Designing a minibinder for a Thermotogae cofactor biosynthesis protein

The starting design is an 80-residue minibinder that rests a strand, two helices and a loop against a largely loop-built surface. Its target is a dinitrogenase iron-molybdenum cofactor biosynthesis domain-containing protein from Thermotogae. All structures and outcomes here are computed, and none is measured.

Target sequence: MKIAVPVKEKSMNSIPDDRFARAKYFLIYDPETGNEEYIEPDNSVAHGAGPMAVNMLTKKGVDALIAFHLGGNAIQAIEAAGIAFYEAFVGTAKENIDAVLRKRK

Starting design: MTVILRVDGNHIFAEMRDDNGGPPQVIKDTRLPPSEIRLELRYMRRSARQSLELGSAKHREAARLMIRAIDAALRALRAQ

Structure prediction before any mutation:
Amino acid sequence: MKIAVPVKEKSMNSIPDDRFARAKYFLIYDPETGNEEYIEPDNSVAHGAGPMAVNMLTKKGVDALIAFHLGGNAIQAIEAAGIAFYEAFVGTAKENIDAVLRKRK
Amino acid sequence: MTVILRVDGNHIFAEMRDDNGGPPQVIKDTRLPPSEIRLELRYMRRSARQSLELGSAKHREAARLMIRAIDAALRALRAQ
């Protein structure tokens, strides 16, 4: 199960970025291997940043996204792509990931 | 711990700063229509309440301060 978190720094200690499509980085974490991958999204596009971000997460095999609240259309698009959405809380990316992993058991 | 919340009609900015130095951590920096400000503040309050239950001691302290700031901002908006 791969988990994506928009983050402000390339670190598990970053808090989640309040932006999804225009986040500074995406952390992609694999709890089975402990692998941490950081991706810098293309923020130069004027339109279509949301669909581009969803497509990128899909290509990386992301199963879950942890982010602060998004609009309903954005959440529906993420879930239609097969990515489960979990609402972030103010804490580190590691704390948010650990909370989600406990919920899924 | 220091928490700053600024709400100015169509912009919400929030950050926290550890008393031990280091750069402040921006929690929120978002522009949105004035009609959506109160709803967004309520979402931020919900997130902070989750931090009270799930966060480390540092983030729980920041959450308490943030909730107080959000409640004050919501009261100020209603008084208009």
């Amino acid at each position: 199960m791969k988990i994506a978190v928009p983050v402000k720094e390339k670190s598990m200690n970053s808090i989640p970025d309040d932006r999804f499509a225009r986040a500074k980085y995406f952390l992609i974490y694999d709890p089975e291997t402990g692998n941490e991958e950081y991706i810098e999204p293309d923020n130069s596009v004027a339109h279509g940043a949301g669909p581009m971000a969803v497509n990128m997460l899909t290509k990386k095999g992301v199963d879950a996204l942890i982010a602060f609240h998004l609009g309903g259309n954005a959440i529906q698009a993420i879930e239609a792509a097969g990515i489960a959405f979990y609402e972030a809380f103010v804490g580190t990316a590691k704390e948010n990931i650990d909370a989600v992993l406990r919920k899924r058991k | 711990m220091t928490v700053i919340l600024r709400v100015d009609g169509n912009h919400i900015f929030a950050e926290m700063r550890d008393d031990n130095g280091g750069p402040p951590q921006v929690i929120k920096d978002t522009r949105l229509p004035p009609s959506e400000i109160r709803l967004e503040l309520r979402y931020m309050r919900r997130s902070a309440r989750q931090s009270l239950e799930l966060g480390s001691a540092k983030h729980r302290e920041a959450a308490r301060l943030m909730i107080r700031a959000i409640d004050a901002a919501l009261r100020a908006l209603r008084a208009q």

The binder's third strand runs past target Lys8, Ile15, Asp18 and Val90. Its first helix meets target His69 and the stretch from Glu87 to Val90, while the following loop and second helix reach target Phe89, Gly91 and Glu95. Each candidate is built from and compared with the reference, the best design so far. Substitutions always refer to the binder.

Problem: What does Gln50 to Gly do in the first helix?

Solution: Predicted binding is reduced. Gln50 lies against target Phe89, and the candidate has no reliable placement. Glycine removes that side chain and may also loosen the helix.

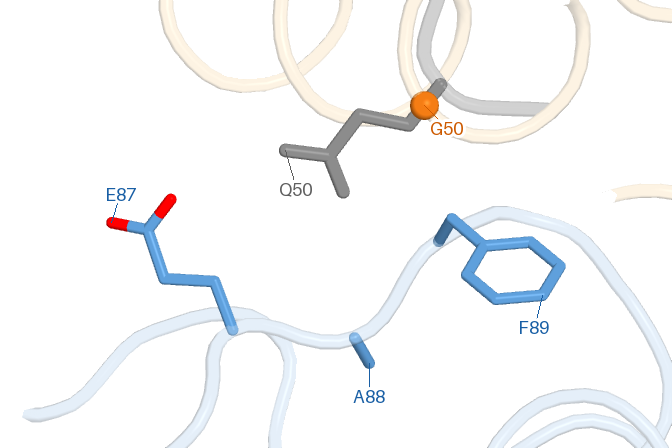
Gln50 to Gly near target Glu87, Ala88 and Phe89, with the old side chain gray, the new one orange and target residues blue. Here and below, any dashes link polar atoms that lie close in one sampled model; the description keeps to bonds found in a majority of the models.

Problem: What if Gln50 to Gly comes with Tyr43 to Asn in the same helix?

Solution: The modelled interaction gets weaker. The original residues touch target Phe89 and His69, respectively. With no dependable pose, the asparagine's own effect cannot be read.

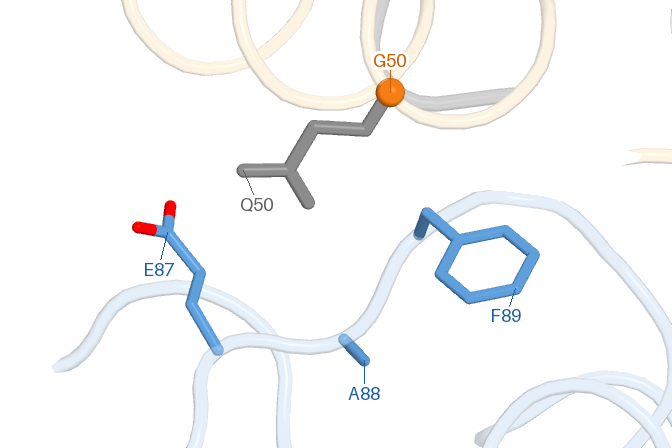
Gln50 to Gly, overlaid on the earlier pose, near target Glu87, Ala88 and Phe89.

Problem: How do Ile27 to Met, Asp29 to Glu, Tyr43 to Trp and Arg46 to Gln fare together?

Solution: They bring a predicted loss. In the reference, Ile27 touches target Val90, Asp29 makes a backbone hydrogen bond with target Asp18, Tyr43 meets target His69, and Arg46 forms a salt bridge with target Glu87. Neutral glutamine cannot keep that charge pairing, one possible reason the candidate's position is uncertain.

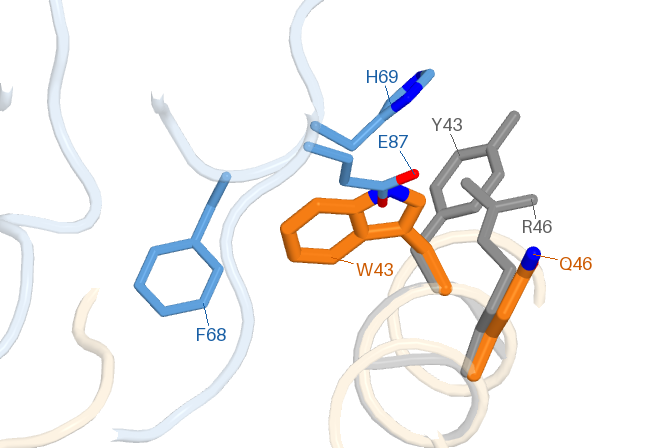
Tyr43 to Trp and Arg46 to Gln, overlaid on the earlier pose, near target Phe68, His69 and Glu87.

Problem: What about Leu32 to Val, in the loop after the third strand?

Solution: This is computed to be unfavorable. Leu32 makes no lasting contact with the target, so contacts do not explain why the pose becomes unreliable.

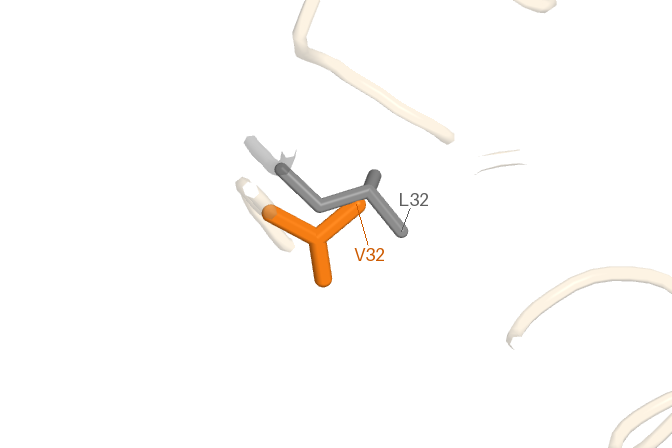
Leu32 to Val, with no target residue close enough to draw.

Problem: What follows from Ile27 to Gly with Tyr43 to Ile?

Solution: Predicted binding is weaker, and no clear pose emerges. The side chains that met target Val90 and His69 are both replaced. Glycine offers valine no hydrophobic surface and favors strands poorly, though either substitution could be responsible.

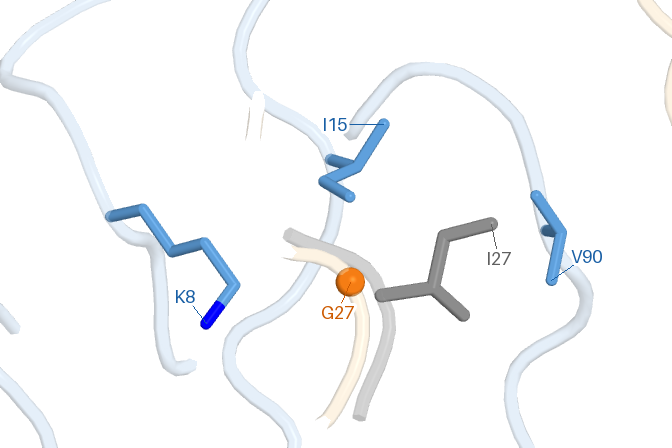
Ile27 to Gly, overlaid on the earlier pose, near target Lys8, Ile15 and Val90.

Problem: How does Gln25 to Glu fare in the third strand?

Solution: Predicted binding is essentially unchanged. Both similarly shaped side chains rest against target Ile15, suggesting that the added charge matters little. The starting design remains the reference.

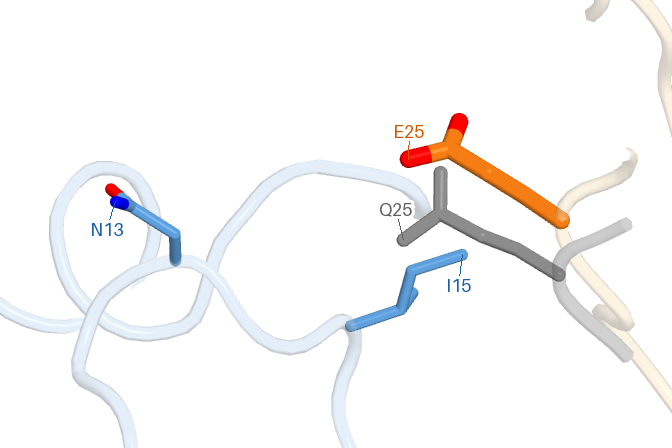
Gln25 to Glu near target Asn13 and Ile15.

Problem: What comes of Lys28 to Trp, Arg38 to Pro, Tyr43 to Asn and His59 to Tyr?

Solution: The result is a large predicted gain, and all four are carried forward. On the third strand, Lys28 touched only target Asp18, whereas Trp28 also reaches Phe68 and Val90. In the second helix, His59 touched target Gly91 and hydrogen-bonded to Glu95. Tyr59 gives up that bond but spreads across target Ile15, Val90, Gly91, Thr92 and Glu95.

Asn43 still meets target His69, and position 38 stays off the interface. Binder Thr30 gains a hydrogen bond to target Asp18, and binder Ser47 a contact with target Phe68. The two larger rings plausibly bury more hydrophobic surface, but no substitution is tested alone.

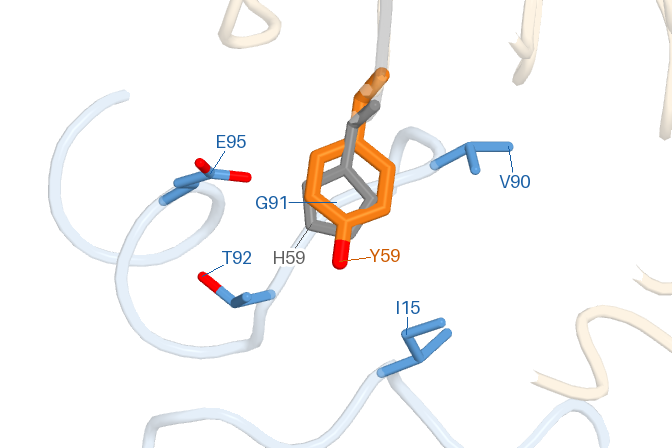
His59 to Tyr near target Ile15, Val90, Gly91, Thr92 and Glu95.

Problem: How does the new reference take Val26 to Leu, Arg46 to Gln, Leu54 to Lys and Tyr59 to Trp?

Solution: Predicted binding is much weaker, with no trustworthy pose. Val26 had a backbone hydrogen bond to target Lys8, Arg46 engaged target His69 and Glu87, and loop residue Leu54 touched target Phe89. Losing the salt bridge, putting a charge beside phenylalanine or crowding Tyr59's site could each contribute.

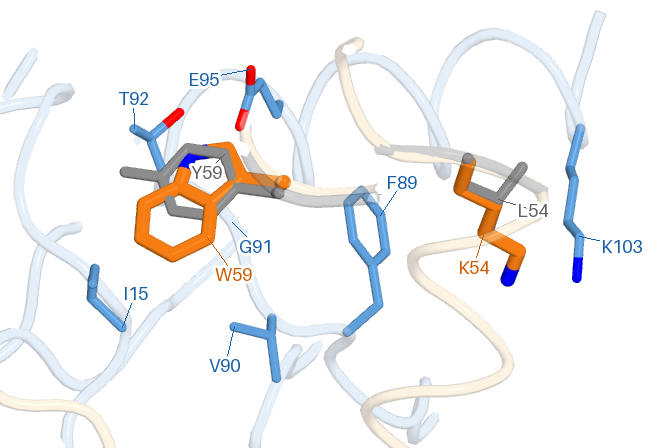
Tyr59 to Trp and Leu54 to Lys near target Ile15, Phe89, Val90 and Glu95.

Problem: What about Gln25 to Leu, Arg31 to Glu, Gly55 to Pro and Ala63 to Gly?

Solution: The set is computed to be strongly unfavorable. Gln25 meets target Ile15 and loop residue Gly55 grazes target Phe89, while Arg31 and Ala63 have no consistent target partner. These sparse contacts do not explain the loss of a defined pose.

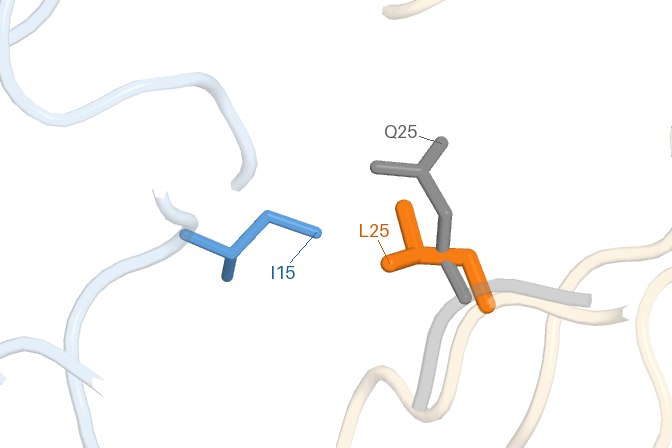
Gln25 to Leu, overlaid on the earlier pose, near target Ile15.

Problem: What happens with binder Asp18 to Glu, Trp28 to His, Leu39 to Pro and Tyr59 to His?

Solution: A large predicted loss follows, and the placement is uncertain. Both rings flanking target Val90 become smaller histidines, which probably cover it less well. Binder positions 18 and 39 lack regular target contacts, but proline could disturb the first helix.

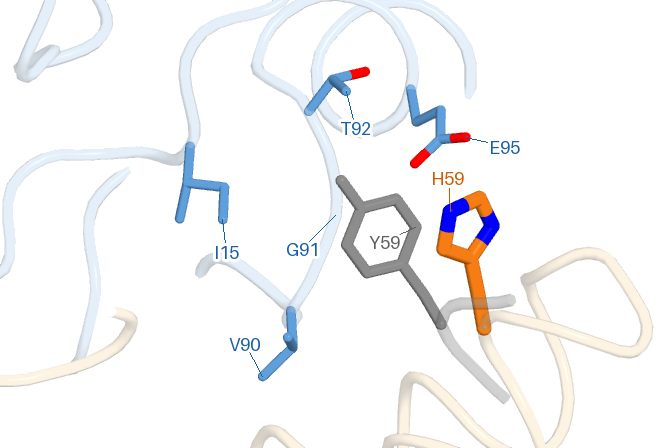
Tyr59 to His, overlaid on the earlier pose, near target Ile15, Val90, Gly91, Thr92 and Glu95.

Problem: How do Gln25 to Ser, Trp28 to Met, Asp29 to Tyr and Ser56 to Arg fare?

Solution: The modelled interaction gets far weaker, leaving no convincing pose. The three strand residues had met target Ile15, Asp18, Phe68 and Val90, and Ser56 had hydrogen-bonded to target Glu95. Methionine lacks tryptophan's broad face, which is one possible cause among several.

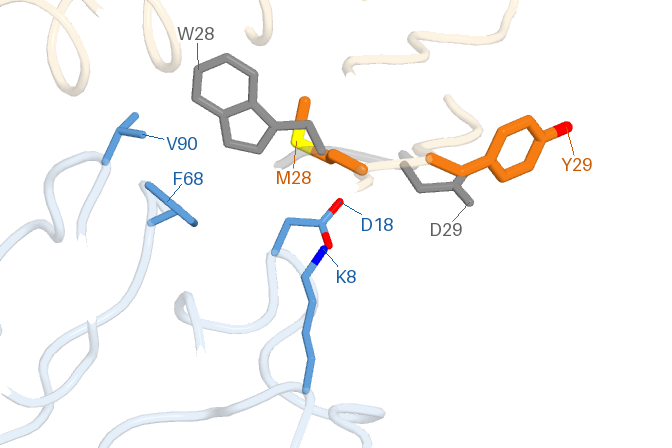
Trp28 to Met and Asp29 to Tyr, overlaid on the earlier pose, near target Lys8, Asp18, Phe68 and Val90.

Problem: What does Met66 to Leu do in the second helix?

Solution: Predicted binding is improved, and this becomes the reference. Methionine had no stable target contact, while leucine reaches target Val90. Its compact, branched side chain may fit better beside that hydrophobic residue.

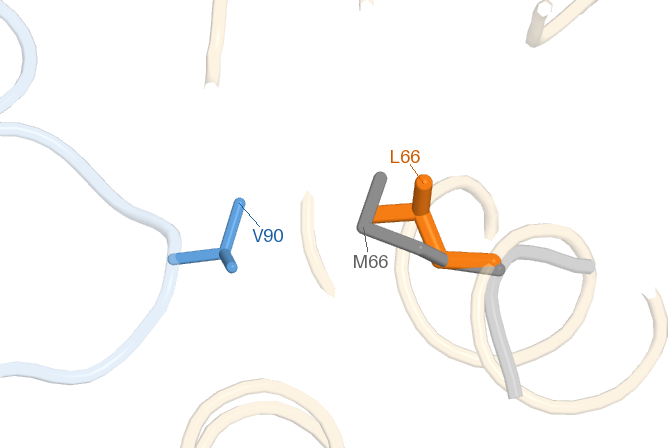
Met66 to Leu near target Val90.

Problem: What comes of binder Glu15 to Ser, in the second strand, with Gln25 to Leu?

Solution: Predicted binding is stronger, and both are kept. Position 15 stays away from the target. Leu25 retains the contact with target Ile15, which may suit a nonpolar partner. However, Ile27 loses a backbone hydrogen bond to target Lys8, Tyr59 leaves target Glu95, and Leu66 leaves target Val90, so contacts explain the gain poorly.

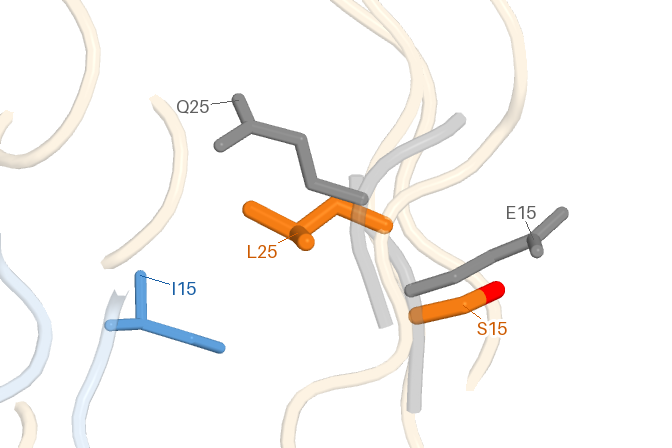
Gln25 to Leu and Glu15 to Ser, with target Ile15.

Problem: What follows from Leu39 to Gln, Gln50 to Gly, Gly55 to Pro and Ala63 to Gly?

Solution: The combination is computed to be favorable and becomes the reference. Pro55 settles against target Glu95, which glycine only brushed, and may stiffen the loop. Leu54 also reaches that glutamate, and Leu66 regains target Val90. Meanwhile, Gly50 only skims target Phe89, Ser51 stops nestling against target Val90, and Ser56 loses a hydrogen bond to target Glu95. Positions 39 and 63 remain off the interface.

Gly50, unfavorable alone in the starting design, is tolerated in this company. Leu25, Pro55 and Gly63 all appeared earlier with Arg31 to Glu, which casts suspicion on that charge reversal, although the backgrounds differ.

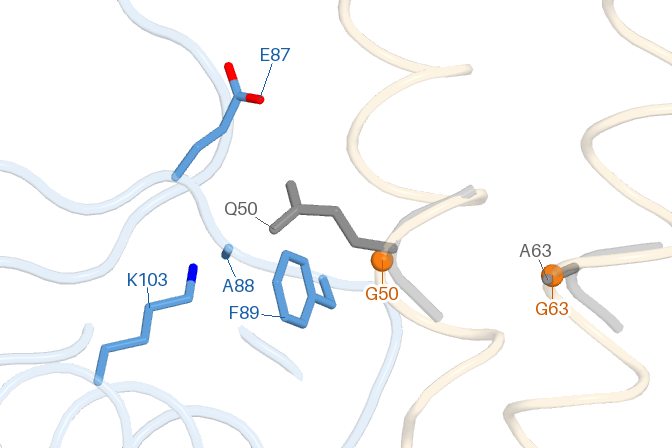
Gln50 to Gly and Ala63 to Gly, with target Glu87, Ala88, Phe89 and Lys103.

Problem: What happens when Trp28 to Lys and Asn43 to Tyr restore two starting residues?

Solution: Predicted binding is greatly reduced. Trp28 covered target Phe68 and Val90, whereas lysine only grazes target Asp18. Tyr43 still touches target His69 but lacks the hydrogen bond Asn43 makes in the reference, and Leu66 loses target Val90. The pair evidently matters, though their shares cannot be separated.

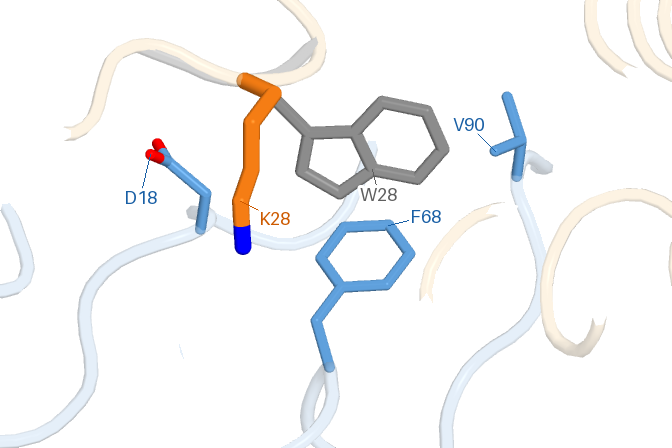
Trp28 to Lys near target Asp18, Phe68 and Val90.

Problem: How do Val26 to Leu, Ser47 to Gln, Gly50 to Glu and Leu54 to Tyr fare?

Solution: They produce a large predicted loss and no settled pose. In the reference, Val26 bonds through its backbone to target Lys8, Ser47 touches target Phe68 and hydrogen-bonds to the backbone of Ala88, and positions 50 and 54 adjoin target Phe89. Every replacement is larger, so crowding is plausible.

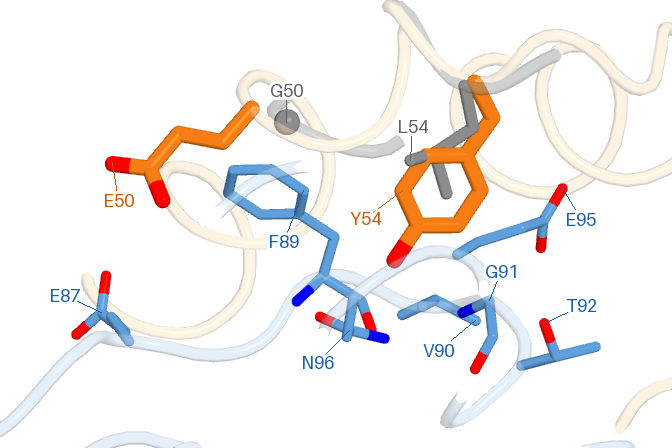
Leu54 to Tyr and Gly50 to Glu, overlaid on the earlier pose, near target Glu87, Phe89, Val90 and Glu95.

The best design overall is the candidate that introduces Gln39, Gly50, Pro55 and Gly63, while inheriting Ser15, Leu25, Trp28, Pro38, Asn43, Tyr59 and Leu66. Its modelled interface is confident, and its predicted binding is far stronger than the starting design's.

Final design: MTVILRVDGNHIFASMRDDNGGPPLVIWDTRLPPSEIPQELRNMRRSARGSLELPSAKYREAGRLLIRAIDAALRALRAQ

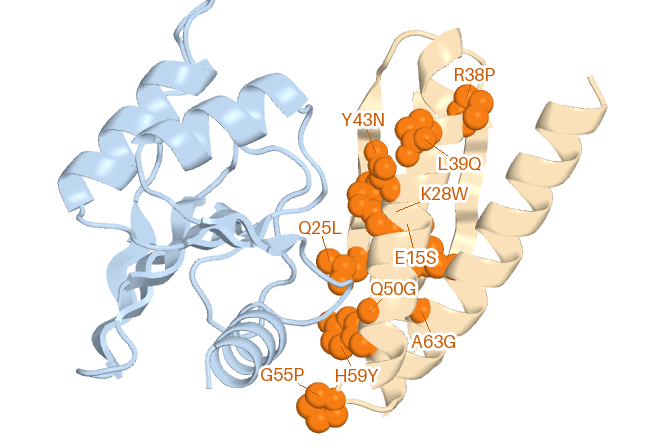
The final complex, with the target pale blue, the binder pale orange and side chains that differ from the start as orange spheres.

The predictions favor hydrophobic cover around target Val90, Phe68 and Ile15: large aromatics at binder positions 28 and 59, supported by Leu25, Ile27 and Leu66. Around this patch, they favor Asn43 hydrogen-bonding to target His69, Arg46 pairing with target Glu87, and small serines at 47 and 51 bonding to the target backbone. Binder Val26 and Asp29 hold target Lys8 and Asp18 through backbone hydrogen bonds, while Leu54, Pro55 and Ser56 fit along target Phe89 and Glu95.

The predictions disfavor candidates that shrink the two aromatics, remove the salt bridge or add bulk at binder positions 47, 50 and 54. Most of this evidence comes from grouped substitutions, so it supports the combinations more firmly than any single residue.